The target was a BON domain-containing protein from Rosistilla, possibly a single domain of it. Its binding site comprised one face of a helix, with a neighbouring strand and loops.

Target sequence: MRTDIPGTLEVPMRRDLAASPTIDNAYALLASSPHFRYGHHGLTIREDADGSLEIDGRVMSYFLKQAVQEAIRPLGVTIVNRVNVA

Starting minibinder, 94 residues: SEVERVARRLFEEDPRKVLEEVRNNISILVLLVFYLIDEERIAGVRVSDETLRLIFRAIKALDEAAARRLLETLEEDAGPDAARFIRILREVLA

This is the structural model for those sequences.
Amino acid sequence: MRTDIPGTLEVPMRRDLAASPTIDNAYALLASSPHFRYGHHGLTIREDADGSLEIDGRVMSYFLKQAVQEAIRPLGVTIVNRVNVA
Amino acid sequence: SEVERVARRLFEEDPRKVLEEVRNNISILVLLVFYLIDEERIAGVRVSDETLRLIFRAIKALDEAAARRLLETLEEDAGPDAARFIRILREVLA
């Protein structure tokens, strides 16, 4: 039942002053995931120069950390998962 | 979720039967590992070593490179929280 607990904190800043469709798609995929239906406010996604996505933030479980990566996997980009487990 | 339902069934039914139903779904198997680490860490509820061996063998059989990446991830990210999982996965990969 811990898979339904959101591991979120408000993210103070997006990188989207020069918004990327890839970043927008990543957040849309997270918002669509049942594991993050009440928000992904502890997570920040940024695009590196090589097109990979780095994910930072905090979640409450190892399951949620992996679930972020699985949710974004359909984009077909390299994912660097730097999310911390509280 | 499906991972939660599979995990619950591992405690209620024959693990071999349960895992047969998901043996070809590496995403569920990998997520199941992390779910079980959390259950042990937070709630003190653990599956047997033999059940873990079955899960890890299923992952290895589907994609041995993924099984080795899983070991690296556990060692880097979970460390002491996953000590039993790391030990058993090393044995399966040996």
């Amino acid at each position: 039942m811990r898979t339904d607990i959101p591991g979120t904190l408000e993210v103070p800043m997006r990188r989207d002053l020069a918004a990327s469709p890839t970043i927008d798609n990543a957040y849309a995929l997270l918002a669509s995931s049942p594991h993050f239906r009440y928000g992904h406010h502890g997570l920040t996604i940024r695009e590196d120069a090589d097109g990979s996505l780095e994910i930072d933030g905090r979640v409450m479980s190892y399951f949620l950390k992996q679930a972020v990566q699985e949710a974004i996997r359909p984009l077909g980009v390299t994912i660097v998962n730097r999310v911390n487990v509280a | 979720s499906e991972v939660e339902r599979v995990a619950r069934r591992l405690f209620e039914e024959d693990p071999r039967k349960v895992l047969e139903e998901v043996r070809n779904n590496i995403s569920i198997l990998v997520l199941l590992v992390f779910y079980l680490i959390d259950e042990e860490r937070i709630a003190g509820v653990r599956v047997s070593d033999e059940t873990l061996r079955l899960i890890f063998r299923a992952i290895k059989a589907l994609d041995e490179a993924a099984a080795r990446r899983l070991l690296e991830t556990l060692e880097e990210d979970a460390g002491p929280d996953a000590a039993r999982f790391i030990r058993i996965l090393r044995e399966v990969l040996a």

Initially, the binder's third helix lay against target Tyr62, Phe63, Gln66 and Glu70, supported by its first, fifth and sixth helices. Every structure and binding outcome here was computed rather than measured. Each variant was compared with its parent, the best design up to that point.

## Variant 1: position 30

The prediction was that changing binder valine 30 to isoleucine left binding about unchanged. Both side chains rested against target Gln66 from the third helix, so the extra carbon apparently added little. Valine stayed.

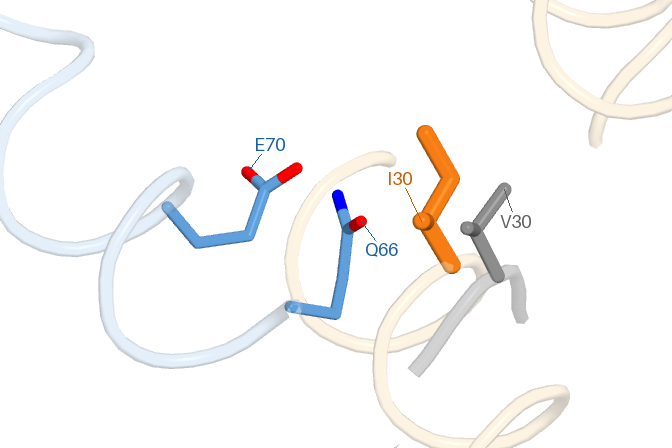
Valine 30 to isoleucine beside target Gln66 and Glu70, with the old side chain gray, the new one orange and target residues blue. Only one of the repeated predictions is pictured each time, with dashes for its possible hydrogen bonds; the description keeps to bonds found in a majority of the models.

## Variant 2: position 66

The binder bearing alanine 66 to arginine was predicted to engage the target more tightly than the parent did. In the fifth helix, alanine had made no lasting contact. The longer arginine formed a salt bridge with target Glu70, which presumably outweighed its closeness to the target's positive Arg73. This became the parent.

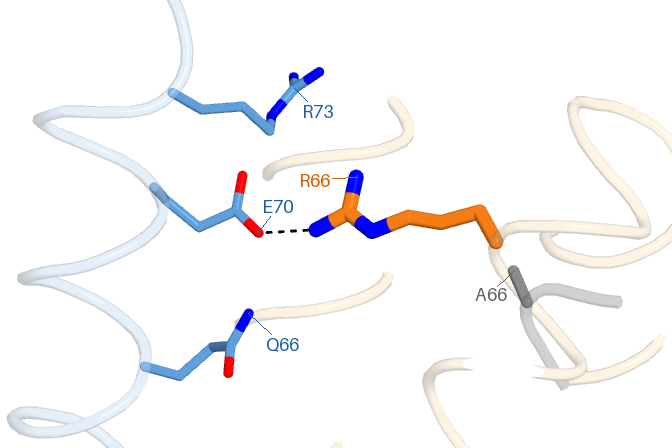
Alanine 66 to arginine, with target Gln66, Glu70 and Arg73.

## Variant 3: positions 34, 37, 38 and 78

For phenylalanine 34 to isoleucine, isoleucine 37 to alanine, aspartate 38 to glutamate and alanine 78 to leucine, the computed verdict was detrimental. Three positions kept their contacts, but binder residues 37, 41 and 81 all lost hold of target Tyr62. Poorer packing around that ring may explain the result. None was kept.

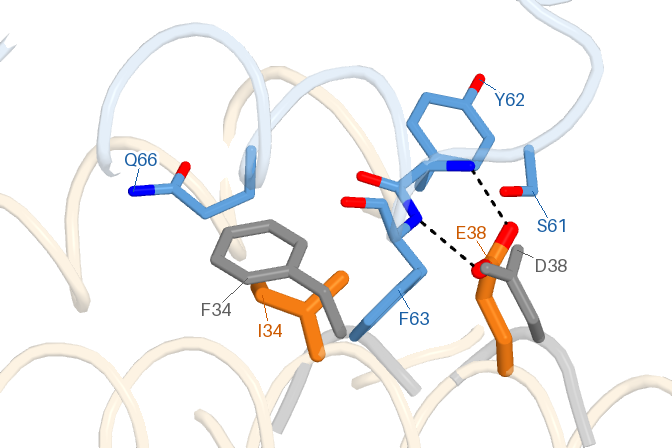
Aspartate 38 to glutamate and phenylalanine 34 to isoleucine, near target Tyr62, Phe63 and Gln66.

## Variant 4: positions 3, 26, 31 and 77

Versus the parent, the variant combining valine 3 to isoleucine, isoleucine 26 to tyrosine, leucine 31 to arginine and aspartate 77 to valine was predicted to bind more weakly. Binder Leu31 had covered target Phe63, Gln66, Ala67 and Glu70, whereas arginine retained only Phe63. Position 77 also gave up its salt bridge to target Lys65. Either loss could have mattered, and the parent stood.

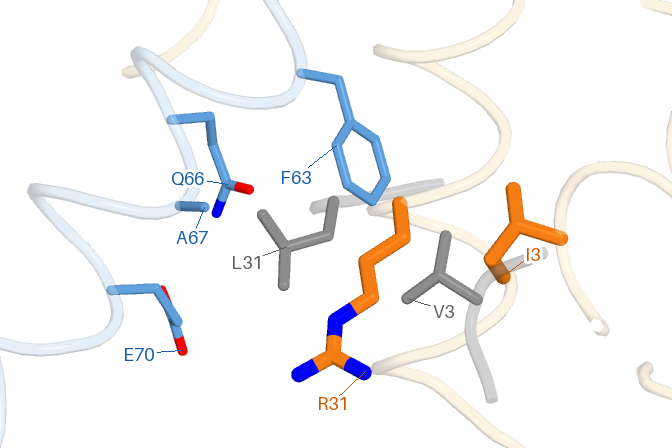
Leucine 31 to arginine and valine 3 to isoleucine, with target Phe63, Gln66, Ala67 and Glu70.

## Variant 5: positions 27 and 34

With serine 27 to threonine and phenylalanine 34 to glycine, modelled affinity moved upward. Threonine kept the hydrogen bond to target Glu70, packed against it and added a bond to target Arg73. Glycine surrendered most of the ring's contact with target Tyr62 and Gln66, perhaps letting the helices settle differently. Neither substitution was tested alone, and both were carried forward.

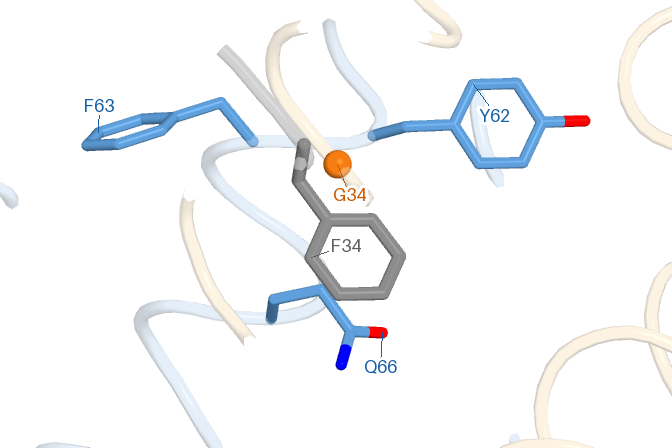
Phenylalanine 34 to glycine, beside target Tyr62, Phe63 and Gln66.

## Variant 6: positions 30, 31, 35 and 77

Together, valine 30 to phenylalanine, leucine 31 to lysine, tyrosine 35 to phenylalanine and aspartate 77 to asparagine were expected to weaken binding greatly. No reliable complex emerged, leaving the new contacts unknown. Charged lysine may have been ill suited to leucine's hydrophobic site against target Phe63 and Ala67. The set was dropped.

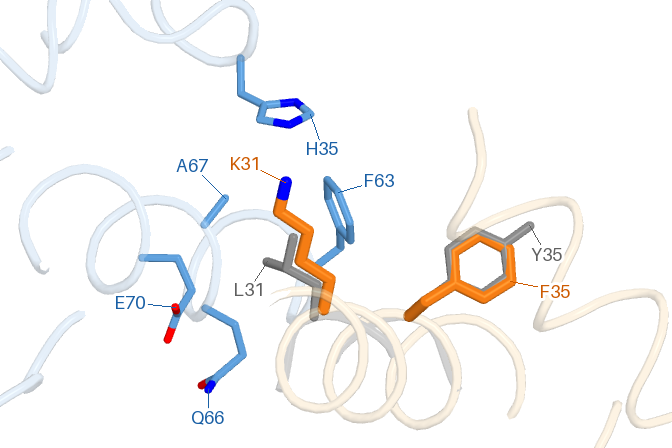
Leucine 31 to lysine and tyrosine 35 to phenylalanine, overlaid on the parent's pose near target Phe63 and Ala67.

## Variant 7: positions 30, 38, 73 and 76

The binder bearing valine 30 to lysine, aspartate 38 to phenylalanine, threonine 73 to serine and glutamate 76 to tryptophan was predicted to engage far less tightly. It could not be placed with confidence and was discarded. In the parent, Asp38 had hydrogen-bonded to the backbone of target Tyr62 and Phe63, and Glu76 had paired with target Arg82. Aromatic side chains could not supply that carboxylate chemistry, a plausible contributor.

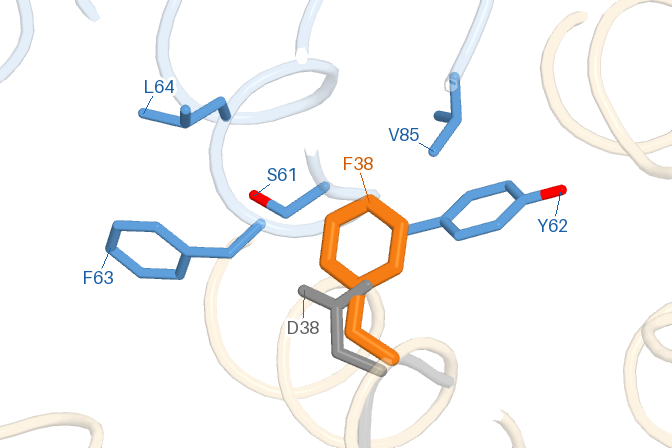
Aspartate 38 to phenylalanine, overlaid on the parent's pose near target Ser61, Tyr62 and Phe63.

## Variant 8: positions 38, 66, 69 and 70

For aspartate 38 to proline, arginine 66 to tyrosine, arginine 69 to alanine and leucine 70 to lysine, the computed verdict was severely detrimental. The binding geometry was uncertain. The substitutions removed the side chains that had bonded to the target's backbone at Tyr62 and Phe63 and paired with its Glu70, and proline may have distorted the binder's third helix. The parent remained.

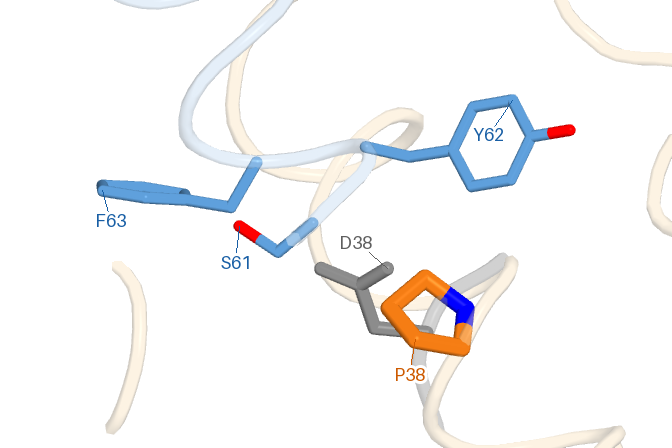
Aspartate 38 to proline, overlaid on the parent's pose beside target Ser61, Tyr62 and Phe63.

## Variant 9: position 73

Versus the parent, the threonine 73 to aspartate variant was modelled as the stronger binder. Both residues lay against Asn81 on the target's strand, so direct contacts did not explain the gain. It may have been indirect, since binder Arg66 acquired a hydrogen bond to target Gln66 and contact with target Gln69. Aspartate was kept.

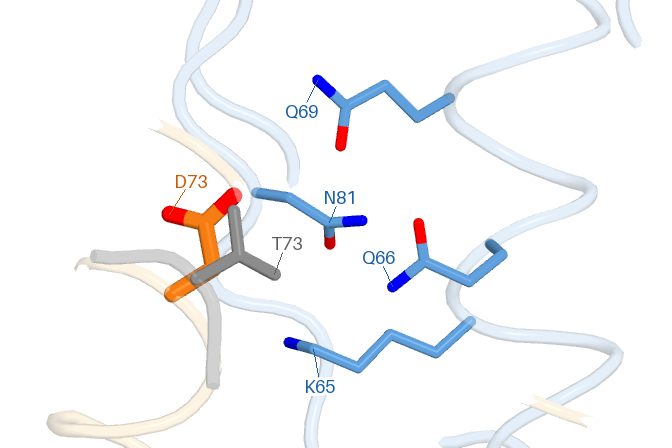
Threonine 73 to aspartate, among target Lys65, Gln66, Gln69 and Asn81.

## Variant 10: positions 76 and 77

With glutamate 76 to glutamine and aspartate 77 to histidine, predicted affinity hardly moved. Glutamine lost the salt bridge to target Arg82, while histidine leaned against that arginine and binder Asp73 bonded to the backbone of target Asn81. These changes may have cancelled out. Neither substitution was retained.

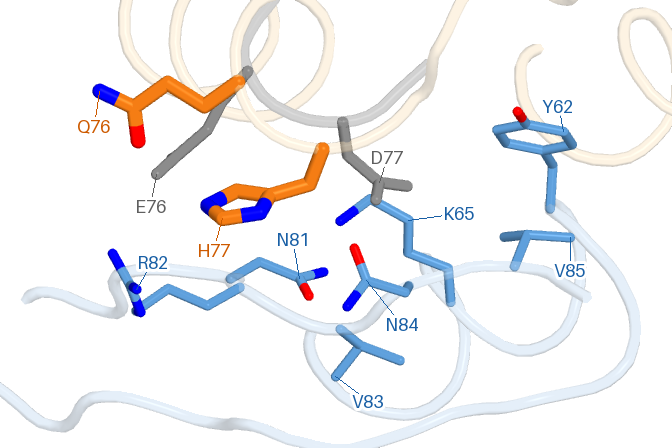
Glutamate 76 to glutamine and aspartate 77 to histidine, near target Asn81, Arg82 and Asn84.

## Variant 11: position 30

The prediction was that valine 30 to arginine weakened binding sharply. Valine had simply packed against target Glu70. Arginine added a salt bridge to it and hydrogen bonds to target Gln66 and Gln69, but binder Arg66 lost its contacts with those same residues. The two arginines probably competed for one site, so valine's successor gained partners at a neighbour's expense. It was dropped.

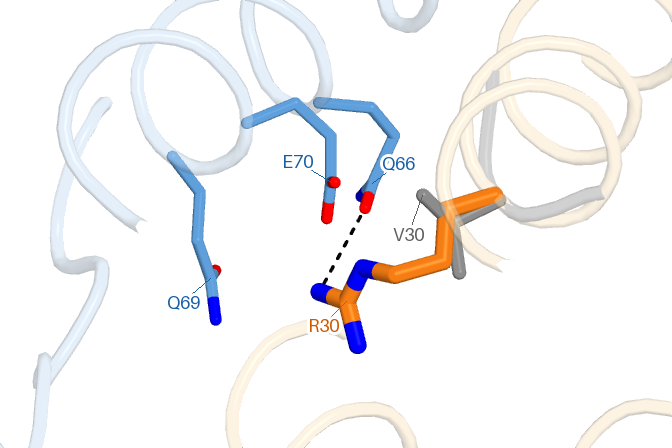
Valine 30 to arginine, with target Gln66, Gln69 and Glu70.

## Variant 12: position 77

The binder bearing aspartate 77 to asparagine was expected to engage about as tightly as the parent. Aspartate had by now only grazed the target. Asparagine reached target Arg82, but binder Arg41 lost a hydrogen bond to the backbone of target Met60, possibly an even trade. The parent stood.

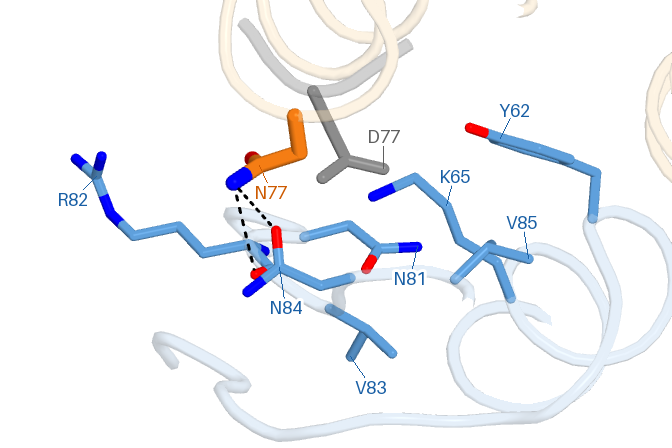
Aspartate 77 to asparagine, near target Lys65, Arg82 and Asn84.

## Variant 13: position 37

For isoleucine 37 to tryptophan, the computed verdict was strongly detrimental. Both residues touched target Tyr62, but the bulky ring seemingly shifted the interface. Binder Asp73 left target Asn81 for Lys65 and Gln66, and binder Glu76 lost its salt bridge to target Arg82. Isoleucine stayed.

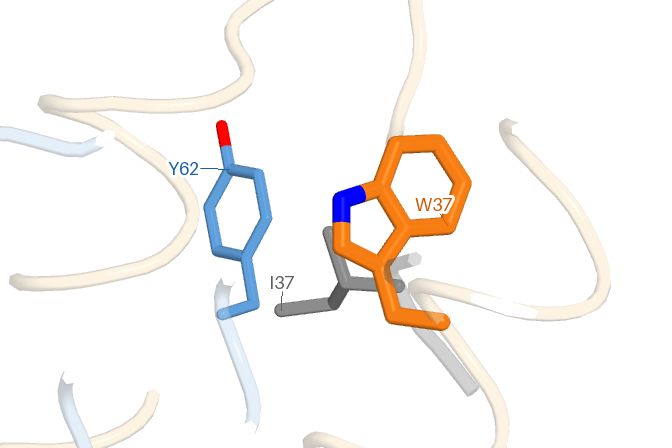
Isoleucine 37 to tryptophan, beside target Tyr62.

## Variant 14: positions 26, 39, 45 and 77

Versus the parent, the variant with isoleucine 26 to phenylalanine, glutamate 39 to leucine, valine 45 to arginine and aspartate 77 to asparagine was predicted to bind more strongly. Where isoleucine had just brushed target Arg73, phenylalanine lay against both Arg73 and Glu70. Binder Asn77 hydrogen-bonded to target Asn84 and the backbone of target Arg82. Positions 39 and 45 made no persistent contact before or after.

Asparagine alone had been neutral, so the gain probably required at least one of its companions. All four were carried forward.

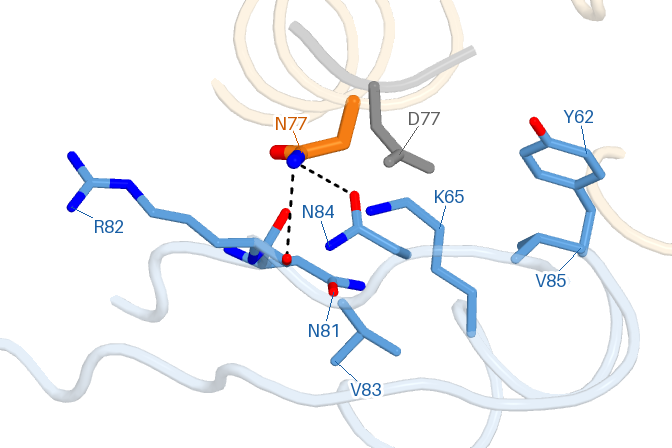
Aspartate 77 to asparagine, with target Asn81, Arg82 and Asn84.

## Variant 15: position 30

With valine 30 to glutamine, modelled affinity stayed about level. Glutamine kept valine's contact with target Glu70 and exchanged packing against target Gln66 for hydrogen bonds to Gln66 and Gln69. Those bonds may only have repaid the cost of stripping water from the amide. Valine remained.

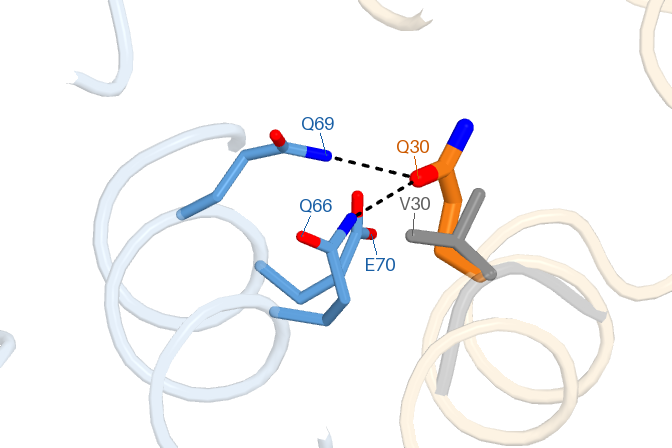
Valine 30 to glutamine, beside target Gln66, Gln69 and Glu70.

## Variant 16: position 78

The expectation was that alanine 78 to glycine left binding essentially unchanged. Packing against target Tyr62 gave way to a hydrogen bond from glycine's backbone, while binder Asp81 lost its own bond to that tyrosine. Gains and losses apparently balanced, and alanine stayed.

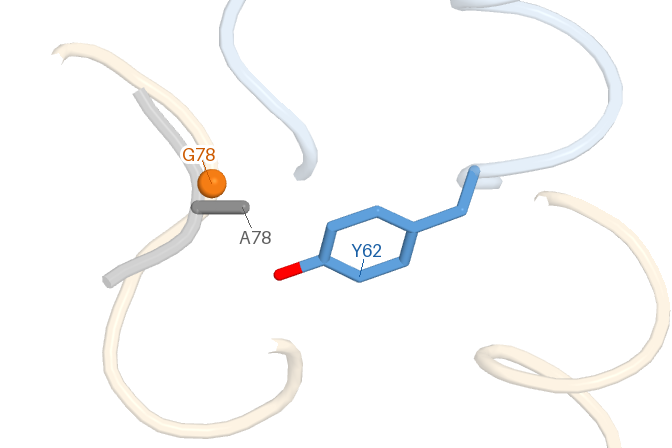
Alanine 78 to glycine, next to target Tyr62.

## The final design and the target's preferences

The best design was variant 14, predicted to bind far better than the start. Its substitutions had introduced Phe26, Thr27, Gly34, Leu39, Arg45, Arg66, Asp73 and Asn77.

Final sequence: SEVERVARRLFEEDPRKVLEEVRNNFTILVLLVGYLIDLERIAGRRVSDETLRLIFRAIKALDEARARRLLEDLEENAGPDAARFIRILREVLA

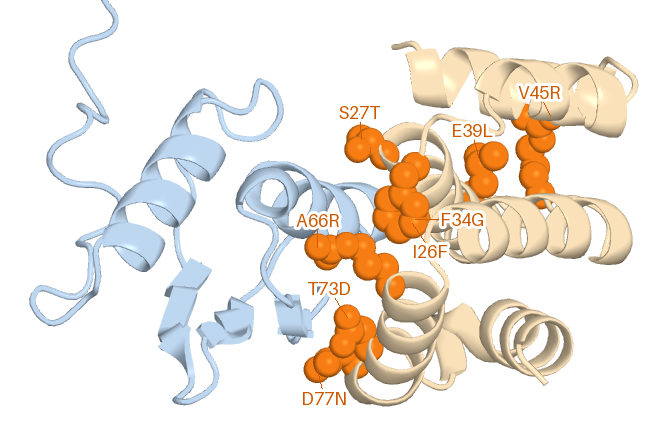
The final complex, with the target pale blue, the binder pale orange and side chains that differ from the start as orange spheres.

Around target Tyr62 and Phe63, the predictions favored retaining hydrophobic packing from binder Val3, Leu31, Tyr35 and Ile37, with Asp38 bonding to the backbone where the target's helix begins. Near target Glu70 and Arg73, they favored arginine at binder position 66 and, as parts of combinations, phenylalanine at 26 and threonine at 27. Along target Asn81 to Asn84, they favored polar partners: binder Asp73, Glu76 and Asn77. Only Arg66 and Asp73 were isolated as improvements.

Binder position 30 tolerated uncharged valine, isoleucine or glutamine, and position 34 did not need a ring. The predictions argued most clearly against arginine at 30 and tryptophan at 37, both of which disturbed existing contacts elsewhere. Less conclusively, because other substitutions came with them, they disfavored positive charge at 31 and replacement of Asp38.